# Fitting a nanobody to a DUF465 helix

Let us begin with a histidine. It sat midway along a helical surface of our target, a DUF465 domain-containing protein from Campylobacterales, with acidic residues about a turn away on either side. Its ring offered both a flat face for packing and nitrogens for hydrogen bonding.

Here is the target: MFHEYRDEIKALKNKNPHFNKIFEEHNALDDEISTLETHNADDLKVSTLKKKKLHLKDEIFHMIQEYRAGLI

And here is the starting nanobody: QVQLVESGGALVQPGGSLRLSCAASGFTSGISTMRWYRQAPGKEREWVAYIYERTGSTSYEDSVKGRFTISRDDARNTVYLQMNSLKPEDTAVYYCAKITYERYRIVQISWGQGTQVTVSS

Co-folded model of the target and the binder:
């Protein structure tokens, strides 16, 4: 999904500080979840982080669609 | 169909404050964003502020950061723009917009009619 929009992501990261922030938060959560699952961490903690990551992913893609539509 | 009605625009002196409202009516399903744009005479419409329904995340255009605050009242289905320390450069017609998604596809874009803000001594 992200690879389909590499050009839009580059443009948005460069021009929109909020987009850059949520994109970096998403990637940081992805790394944290991967690390926790490797060490069999608390299931509730992992589930909470996955929900947050999913919400960031949705916002990222919605902003991408807004950029493609000329709304930002 | 979603209808948006902006209100609160006025003539104010530099340094003054205004609160704009954008009341949404009608039904949509899905996740949405609400945002404010402005258009000064002879200029293109520009983005001002953003709020994401699901997370409450906000973002602002650089020239209004620290002066403008977007907020939402879910009970009234209304979004606000609190504008402080107003400058003549803020003079514009202010528009709200609601963008509704089905998964990752835009399915509706709704615009209000706009409200005039004039900052002049």
């Amino acid at each position: 999904m992200f690879h389909e929009y590499r050009d839009e992501i580059k443009a948005l990261k460069n021009k929109n500080p909020h987009f850059n922030k949520i994109f970096e938060e998403h990637n940081a959560l992805d790394d944290e979840i991967s690390t926790l699952e490797t060490h069999n961490a608390d299931d509730l903690k992992v589930s909470t982080l996955k929900k947050k990551k999913l919400h960031l992913k949705d916002e990222i893609f919605h902003m991408i669609q807004e950029y493609r539509a000329g709304l930002i | 169909q979603v209808q948006l009605v902006e209100s609160g625009g006025a003539l104010v002196q530099p340094g003054g404050s205004l609160r704009l409202s954008c009341a949404a009516s009608g039904f949509t399903s899905g996740i949405s964003t609400m945002r404010w744009y402005r258009q000064a005479p002879g200029k293109e419409r520009e983005w001002v502020a953003y709020i994401y329904e699901r997370t409450g995340s906000t973002s602002y255009e650089d020239s209004v950061k620290g002066r403008f605050t977007i907020s939402r009242d879910d009970a009234r289905n209304t979004v606000y723009l609190q504008m402080n320390s107003l400058k003549p450069e803020d003079t514009a017609v202010y528009y709200c917009a609601k963008i509704t998604y089905e998964r990752y596809r835009i399915v509706q874009i709704s615009w209000g009619q706009g409200t005039q803000v004039t900052v002049s001594s």

Numbering runs sequentially along each chain, with no antibody scheme. That histidine was target H62, its acidic neighbors were D58, E59 and E66, and L71 and I72 lay in a loop beyond the helix. The binder approached with all three CDR loops and part of its framework.

None of these nanobodies was made or assayed, so every structure and binding effect is a prediction. A script chose the substitutions, applying them each time to the best design so far.

## 1. Y52T and S57I

We start in CDR2. Binder Y52 lay against target E59 and H62, hydrogen bonding to the E59 backbone and to H62, while binder S57 only grazed target H18 and E59. With Y52T and S57I, the variant was expected to be a weaker binder. It had no reliable pose. Losing the ring was a plausible cause, though the substitutions were not separated.

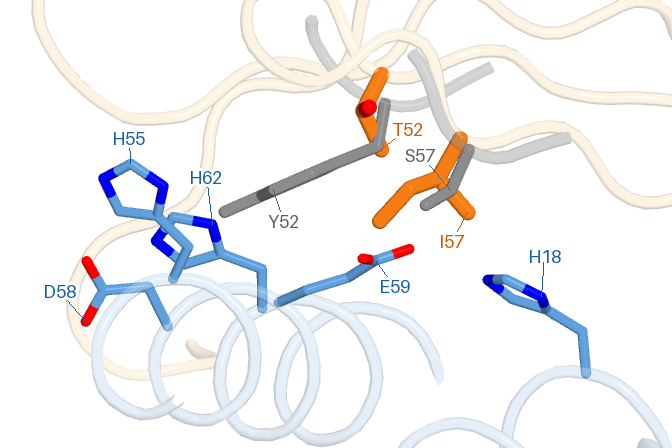
Y52T and S57I on the earlier pose, with old side chains gray, new ones orange, and target residues including H18, E59 and H62 blue. These views use one predicted model apiece and draw its polar contacts as dashes; some don't hold up in repeat predictions, and the text doesn't count them.

## 2. T33I and Y52I

T33I replaced a CDR1 threonine that hydrogen bonded to target E66, and Y52I replaced the tyrosine on target E59 and H62. The calculation disfavored the pair. No trustworthy pose emerged, perhaps because isoleucine cannot supply either hydroxyl.

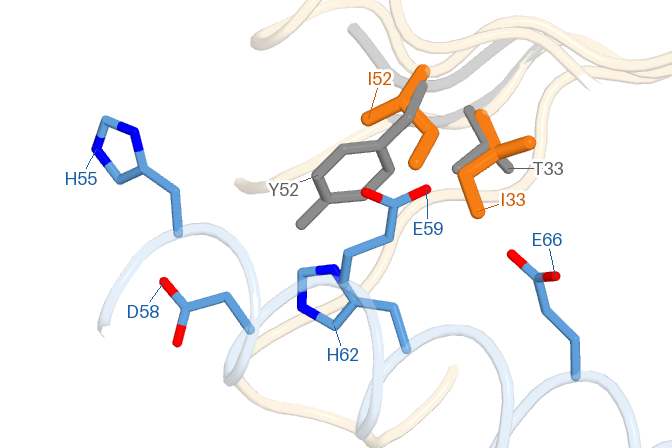
T33I and Y52I on the earlier pose, near target E59, H62 and E66.

## 3. S57T and Y101T

Now consider CDR3, where Y101 rested on target H62 and E66 and hydrogen bonded to E66 and the H62 backbone. Y101T came with S57T, at the fringe near target H18 and E59. This variant was disfavored and could not be placed with confidence. The lost ring was the likelier culprit, though not an isolated one.

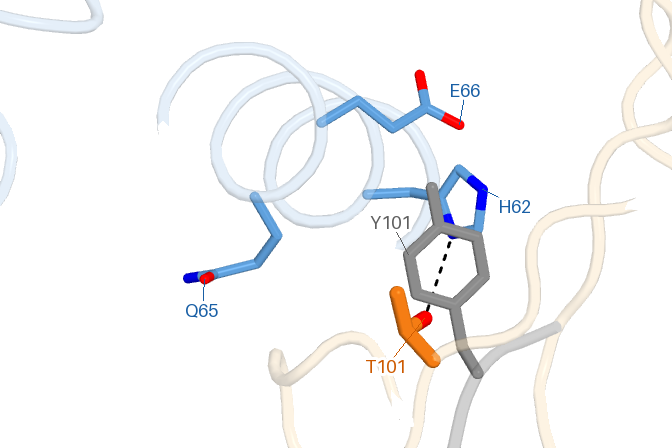
Y101T beside target H62, Q65 and E66.

## 4. Y101K

Y101K alone exchanged that ring on target H62 and E66 for a flexible, positive side chain. A far weaker binder was expected, and its pose was uncertain. Apparently a charge complementary to E66 could not replace a flat packing surface.

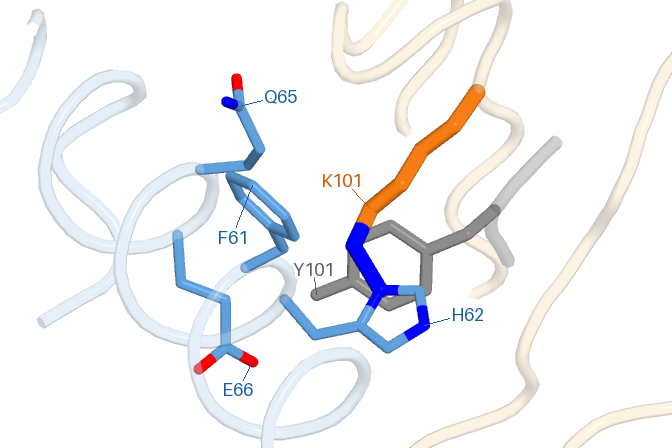
Y101K with target F61, H62, Q65 and E66.

## 5. T28I and I109V

T28I changed a CDR1 residue with no lasting target contact, and I109V shortened a CDR3 residue resting on target L71. The calculation strongly favored this variant, which became the best design so far, so both substitutions were carried forward.

Binder I28 still made no steady contact, and V109 still met target L71. Elsewhere, binder R35 gained packing on target I72, while binder Y101 lost its bond to the H62 backbone. These shifts did not readily explain so large a gain, and neither substitution could be credited alone.

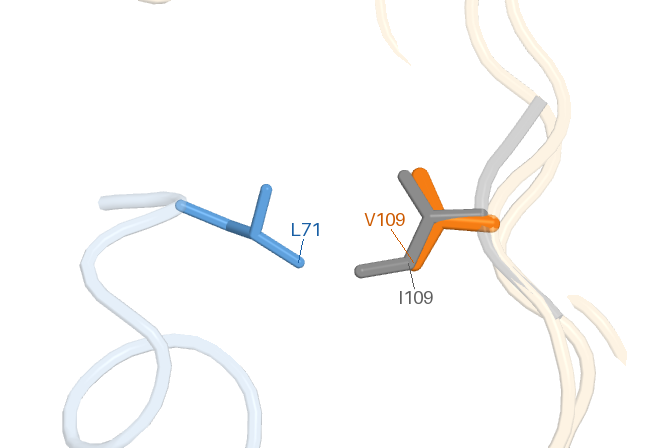
I109V next to target L71.

## 6. Y52N

Y52N put a small amide in place of the ring spanning target E59 and H62. This nanobody was expected to be a much weaker binder. No dependable pose was found. Asparagine can hydrogen bond, but it probably lacked the reach and surface of tyrosine.

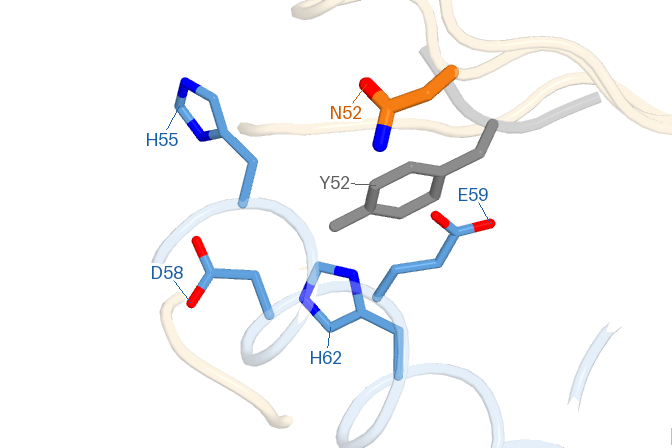
Y52N among target H55, D58, E59 and H62.

## 7. Y101F

What did the hydroxyl of binder Y101 contribute? It bonded to target E66 while the ring lay on H62 and E66, and Y101F removed just that group. The variant was expected to be a stronger binder, and F101 joined I28 and V109 in the best design so far.

The ring kept its packing without the hydrogen bond. Binder R54 also gained packing on target D58, as did binder Y104 on target H62. Perhaps the bond had not repaid the cost of taking a hydroxyl out of water.

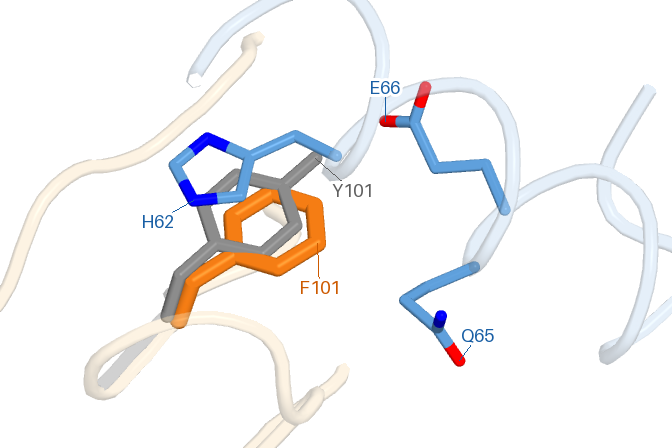
Y101F alongside target H62, Q65 and E66.

## 8. R35Y and S59R

In CDR1, R35 formed a salt bridge with target E66 and touched I72; in CDR2, S59 leaned on target H18. Together, R35Y and S59R were heavily disfavored.

The new contacts looked attractive. Binder Y35 hydrogen bonded to target E66 and packed against E66 and I72, while binder R59 met target I22 and formed salt bridges with E25 and E59. But binder T33, Y52 and S57 lost hydrogen bonds, and binder K65 came close to the similarly charged target K21. Those costs, with the lost E66 salt bridge, may have outweighed the gains.

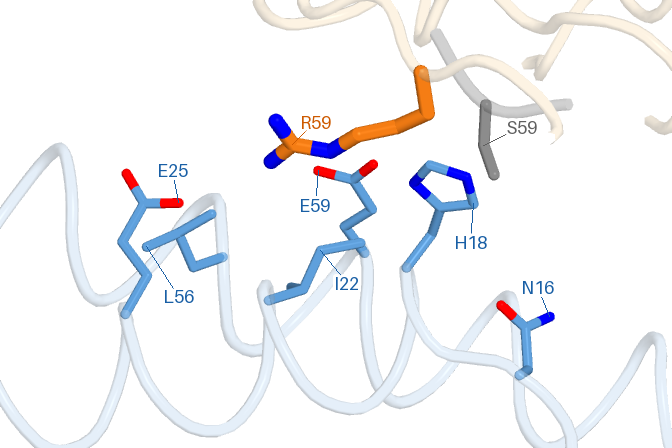
S59R with target H18, I22, E25 and E59.

## 9. I31Y and F101Y

I31Y enlarged a CDR1 residue touching target H62, and F101Y restored the hydroxyl to the ring on H62 and E66. The expected result was a far weaker binder. Binder Y101 regained its bond to E66, but Y31 only brushed H62, and binder T33 and Y52 lost their bonds to target E66 and the E59 backbone, respectively. Undoing Y101F probably explained part of the loss, and bulk at position 31 may have added to it.

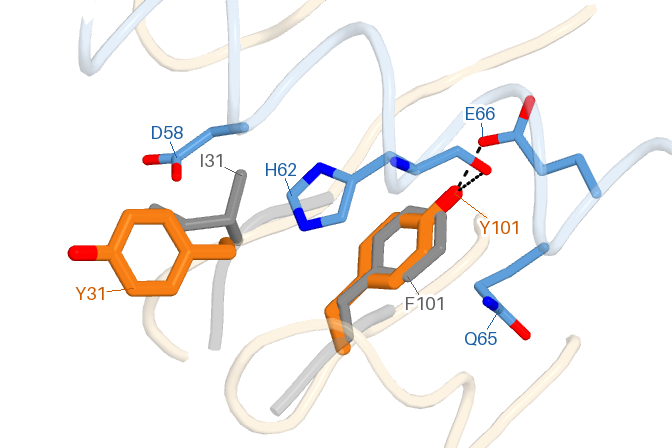
I31Y and F101Y near target D58, H62, Q65 and E66.

## 10. R35W

R35W changed only the arginine that paired with target E66 and touched I72. The calculation disfavored it sharply. Tryptophan packed against both residues and hydrogen bonded to E66, but the salt bridge was gone, as was the bond from binder Y52 to the target E59 backbone. This suggested that the charge itself mattered.

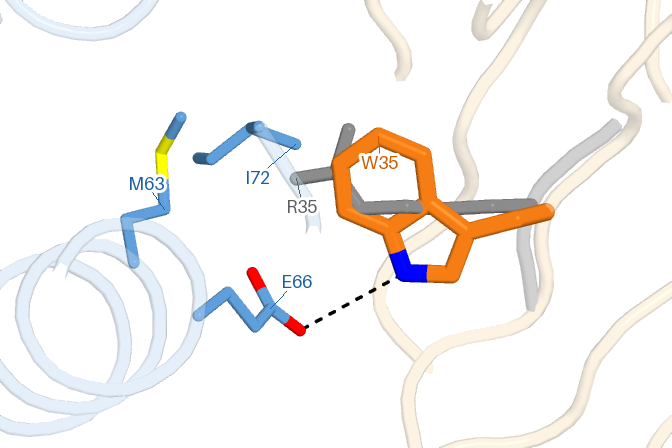
R35W facing target M63, E66 and I72.

## 11. I99L

In CDR3, I99 sat against target L71, and I99L moved its side-chain branch one carbon outward. The variant was expected to be a much weaker binder. Without a reliable pose, contacts offered no explanation, although the two isomers may differ in fit or in how they support the loop.

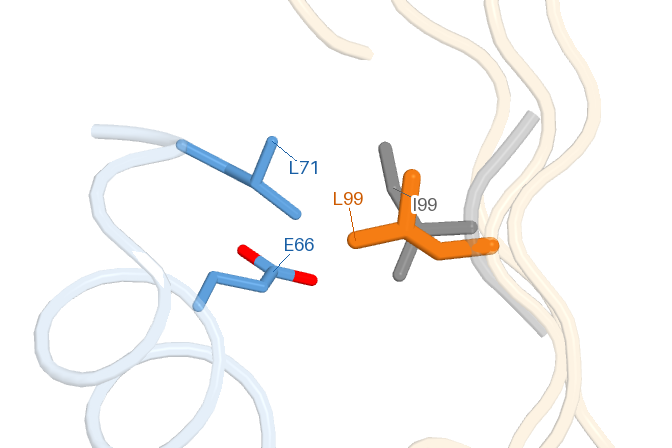
I99L beside target E66 and L71.

## 12. Y52W

Y52W offered a larger aromatic where tyrosine packed and hydrogen bonded at target E59 and H62. It was strongly disfavored, with no convincing pose. Aromatic character alone seemed insufficient; tyrosine's size, its hydroxyl or both probably counted.

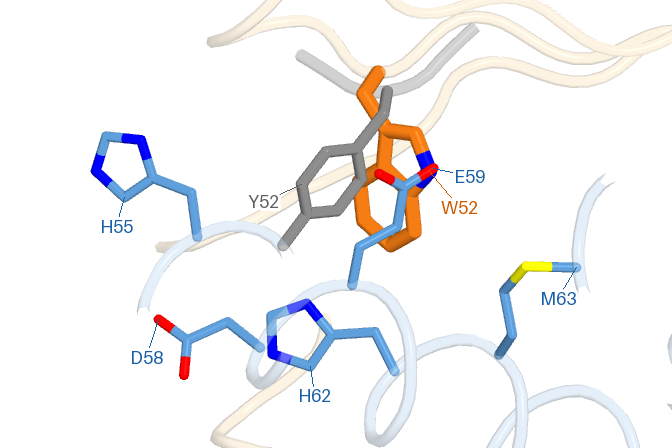
Y52W on the earlier pose, near target E59, H62 and M63.

## 13. T33I and Y52T

Here T33I removed a hydroxyl bonded to target E66, and Y52T removed the ring on target E59 and H62. The calculation disfavored the combination by a wide margin. Binder I33 merely skimmed H62 and E66, and T52 kept only packing on E59. Binder Y50, S57 and R103 also lost hydrogen bonds, suggesting that the disturbance spread across the interface.

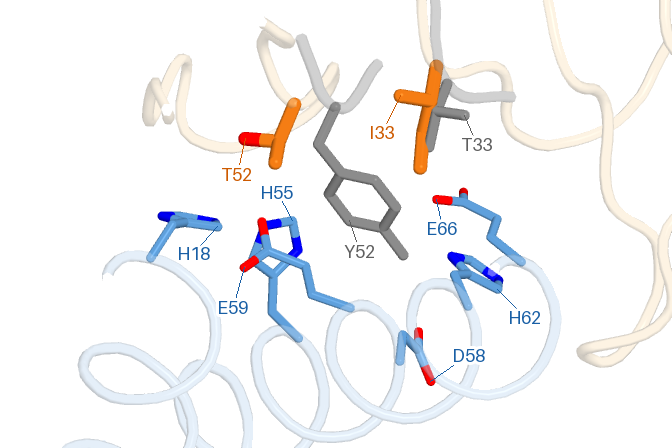
T33I and Y52T with target H18, E59, H62 and E66.

## 14. R35E and S59N

R35E reversed the charge of the residue contacting target E66 and I72, while S59N altered the serine against target H18. A far weaker binder was expected, and the pose was unresolved. Repulsion from E66 was a reasonable explanation, though S59N could have contributed.

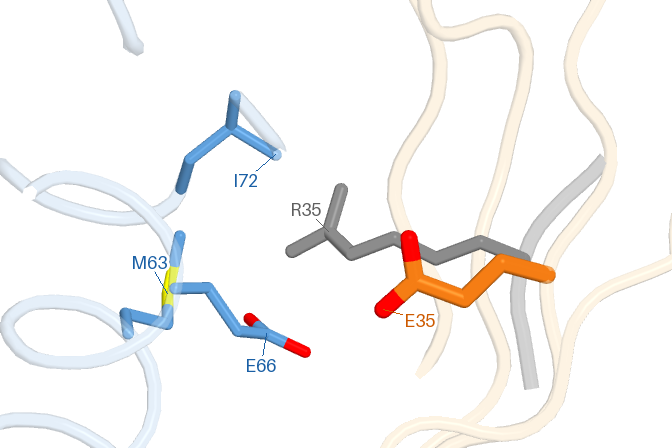
R35E on the earlier pose, near target M63, E66 and I72.

## 15. F101V

F101V traded the ring on target H62 and E66 for a small hydrophobic group. This substitution was heavily disfavored. Valine reached H62 but not E66, and the surroundings of H62 rearranged: it gained hydrogen bonds to the backbones of binder I31 and I99 but lost its bond to binder Y52. Valine was probably too small to fill the ring's place.

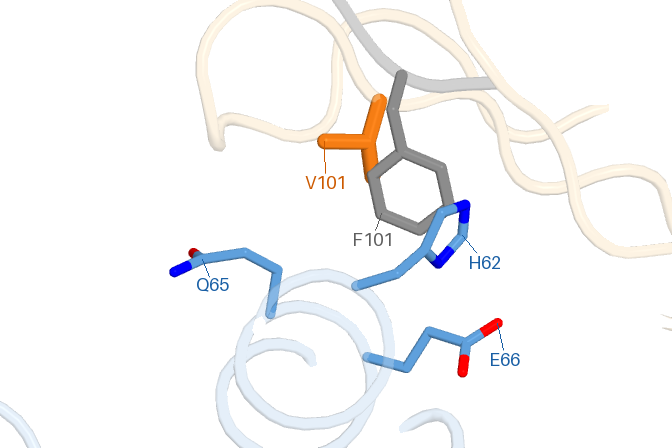
F101V next to target H62, Q65 and E66.

## 16. Y52T and F101Y

Binder Y52 and F101 both lay against target H62, reaching E59 and E66, respectively. With Y52T and F101Y, the nanobody was expected to be a much weaker binder. It had no credible pose. Earlier variants suggested that both the missing ring and the restored hydroxyl could have hurt.

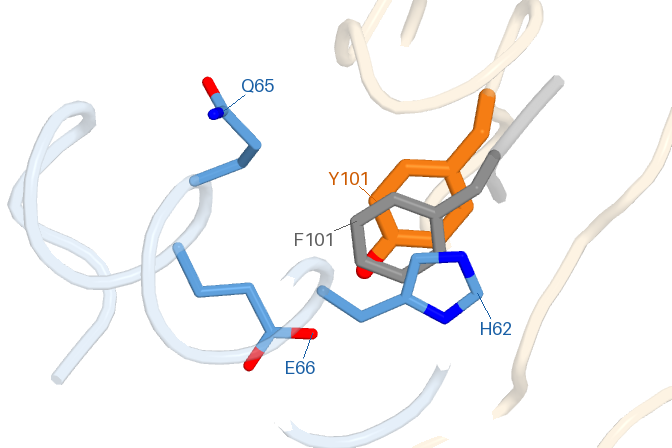
F101Y with target H62, Q65 and E66.

## 17. I106Y

I106Y placed a large aromatic where a CDR3 isoleucine touched target Q65. The calculation strongly disfavored it. Crowding was one possibility, but no reliable pose was available to show it.

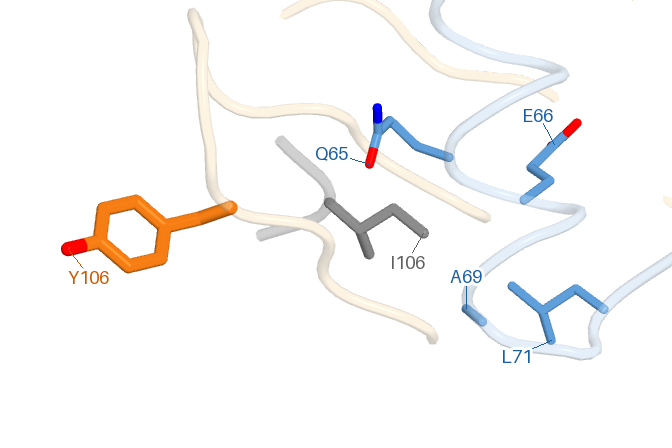
I106Y on the earlier pose, near target Q65, E66, A69 and L71.

## 18. Y104T

In CDR3, Y104 spread over target D58, F61 and H62 and hydrogen bonded to D58. Y104T was expected to give a weaker binder. Threonine retained only the F61 contact, and binder R54 lost its packing on D58. The shorter side chain apparently could not span the patch.

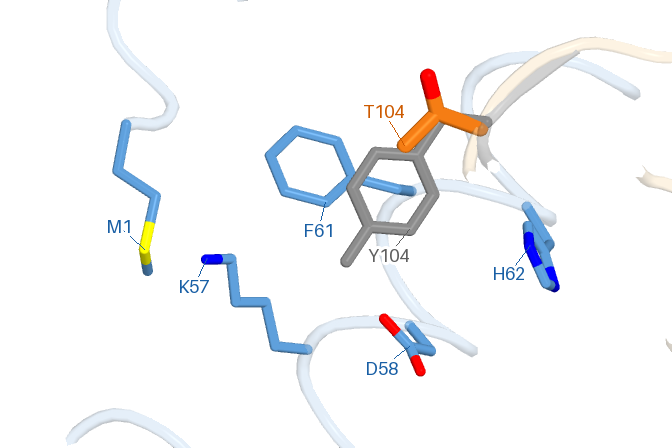
Y104T beside target D58, F61 and H62.

## What the predictions favored

The best design overall was variant 7, carrying T28I, I109V and Y101F. It had a confidently modelled interface and was expected to be a far stronger binder than the starting nanobody.

Its sequence was: QVQLVESGGALVQPGGSLRLSCAASGFISGISTMRWYRQAPGKEREWVAYIYERTGSTSYEDSVKGRFTISRDDARNTVYLQMNSLKPEDTAVYYCAKITFERYRIVQVSWGQGTQVTVSS

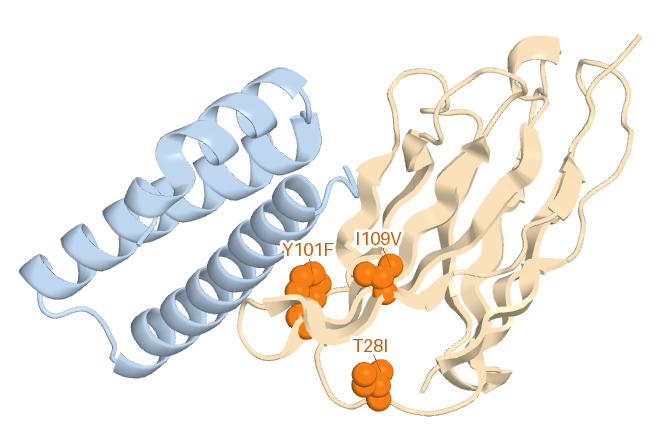
The whole final complex, with the target pale blue, the binder pale orange and the side chains changed from the start as orange spheres.

So we return to target H62. The predictions favored surrounding it with binder aromatics: tyrosine at 52 to reach target E59, tyrosine at 104 to reach D58 and F61, and phenylalanine at 101 to cover E66. Smaller side chains were disfavored at all three positions, as were tryptophan at 52 and the extra hydroxyl at 101.

Opposite target E66, the calculation preferred a positive arginine at binder position 35 over aromatic or acidic replacements. Binder T33 added a hydrogen bond there, and binder Y50 and R54 engaged target E59 and D58, though none of these was varied alone.

Toward target Q65 and L71, the preferred binder residues were compact, branched and hydrophobic: I106, I99 and V109, the last introduced only together with I28. Tyrosine at 106 and even leucine at 99 were changes to avoid. Above all, the predictions favored keeping the rings around H62 and the salt bridge to E66 over adding new contacts at their expense.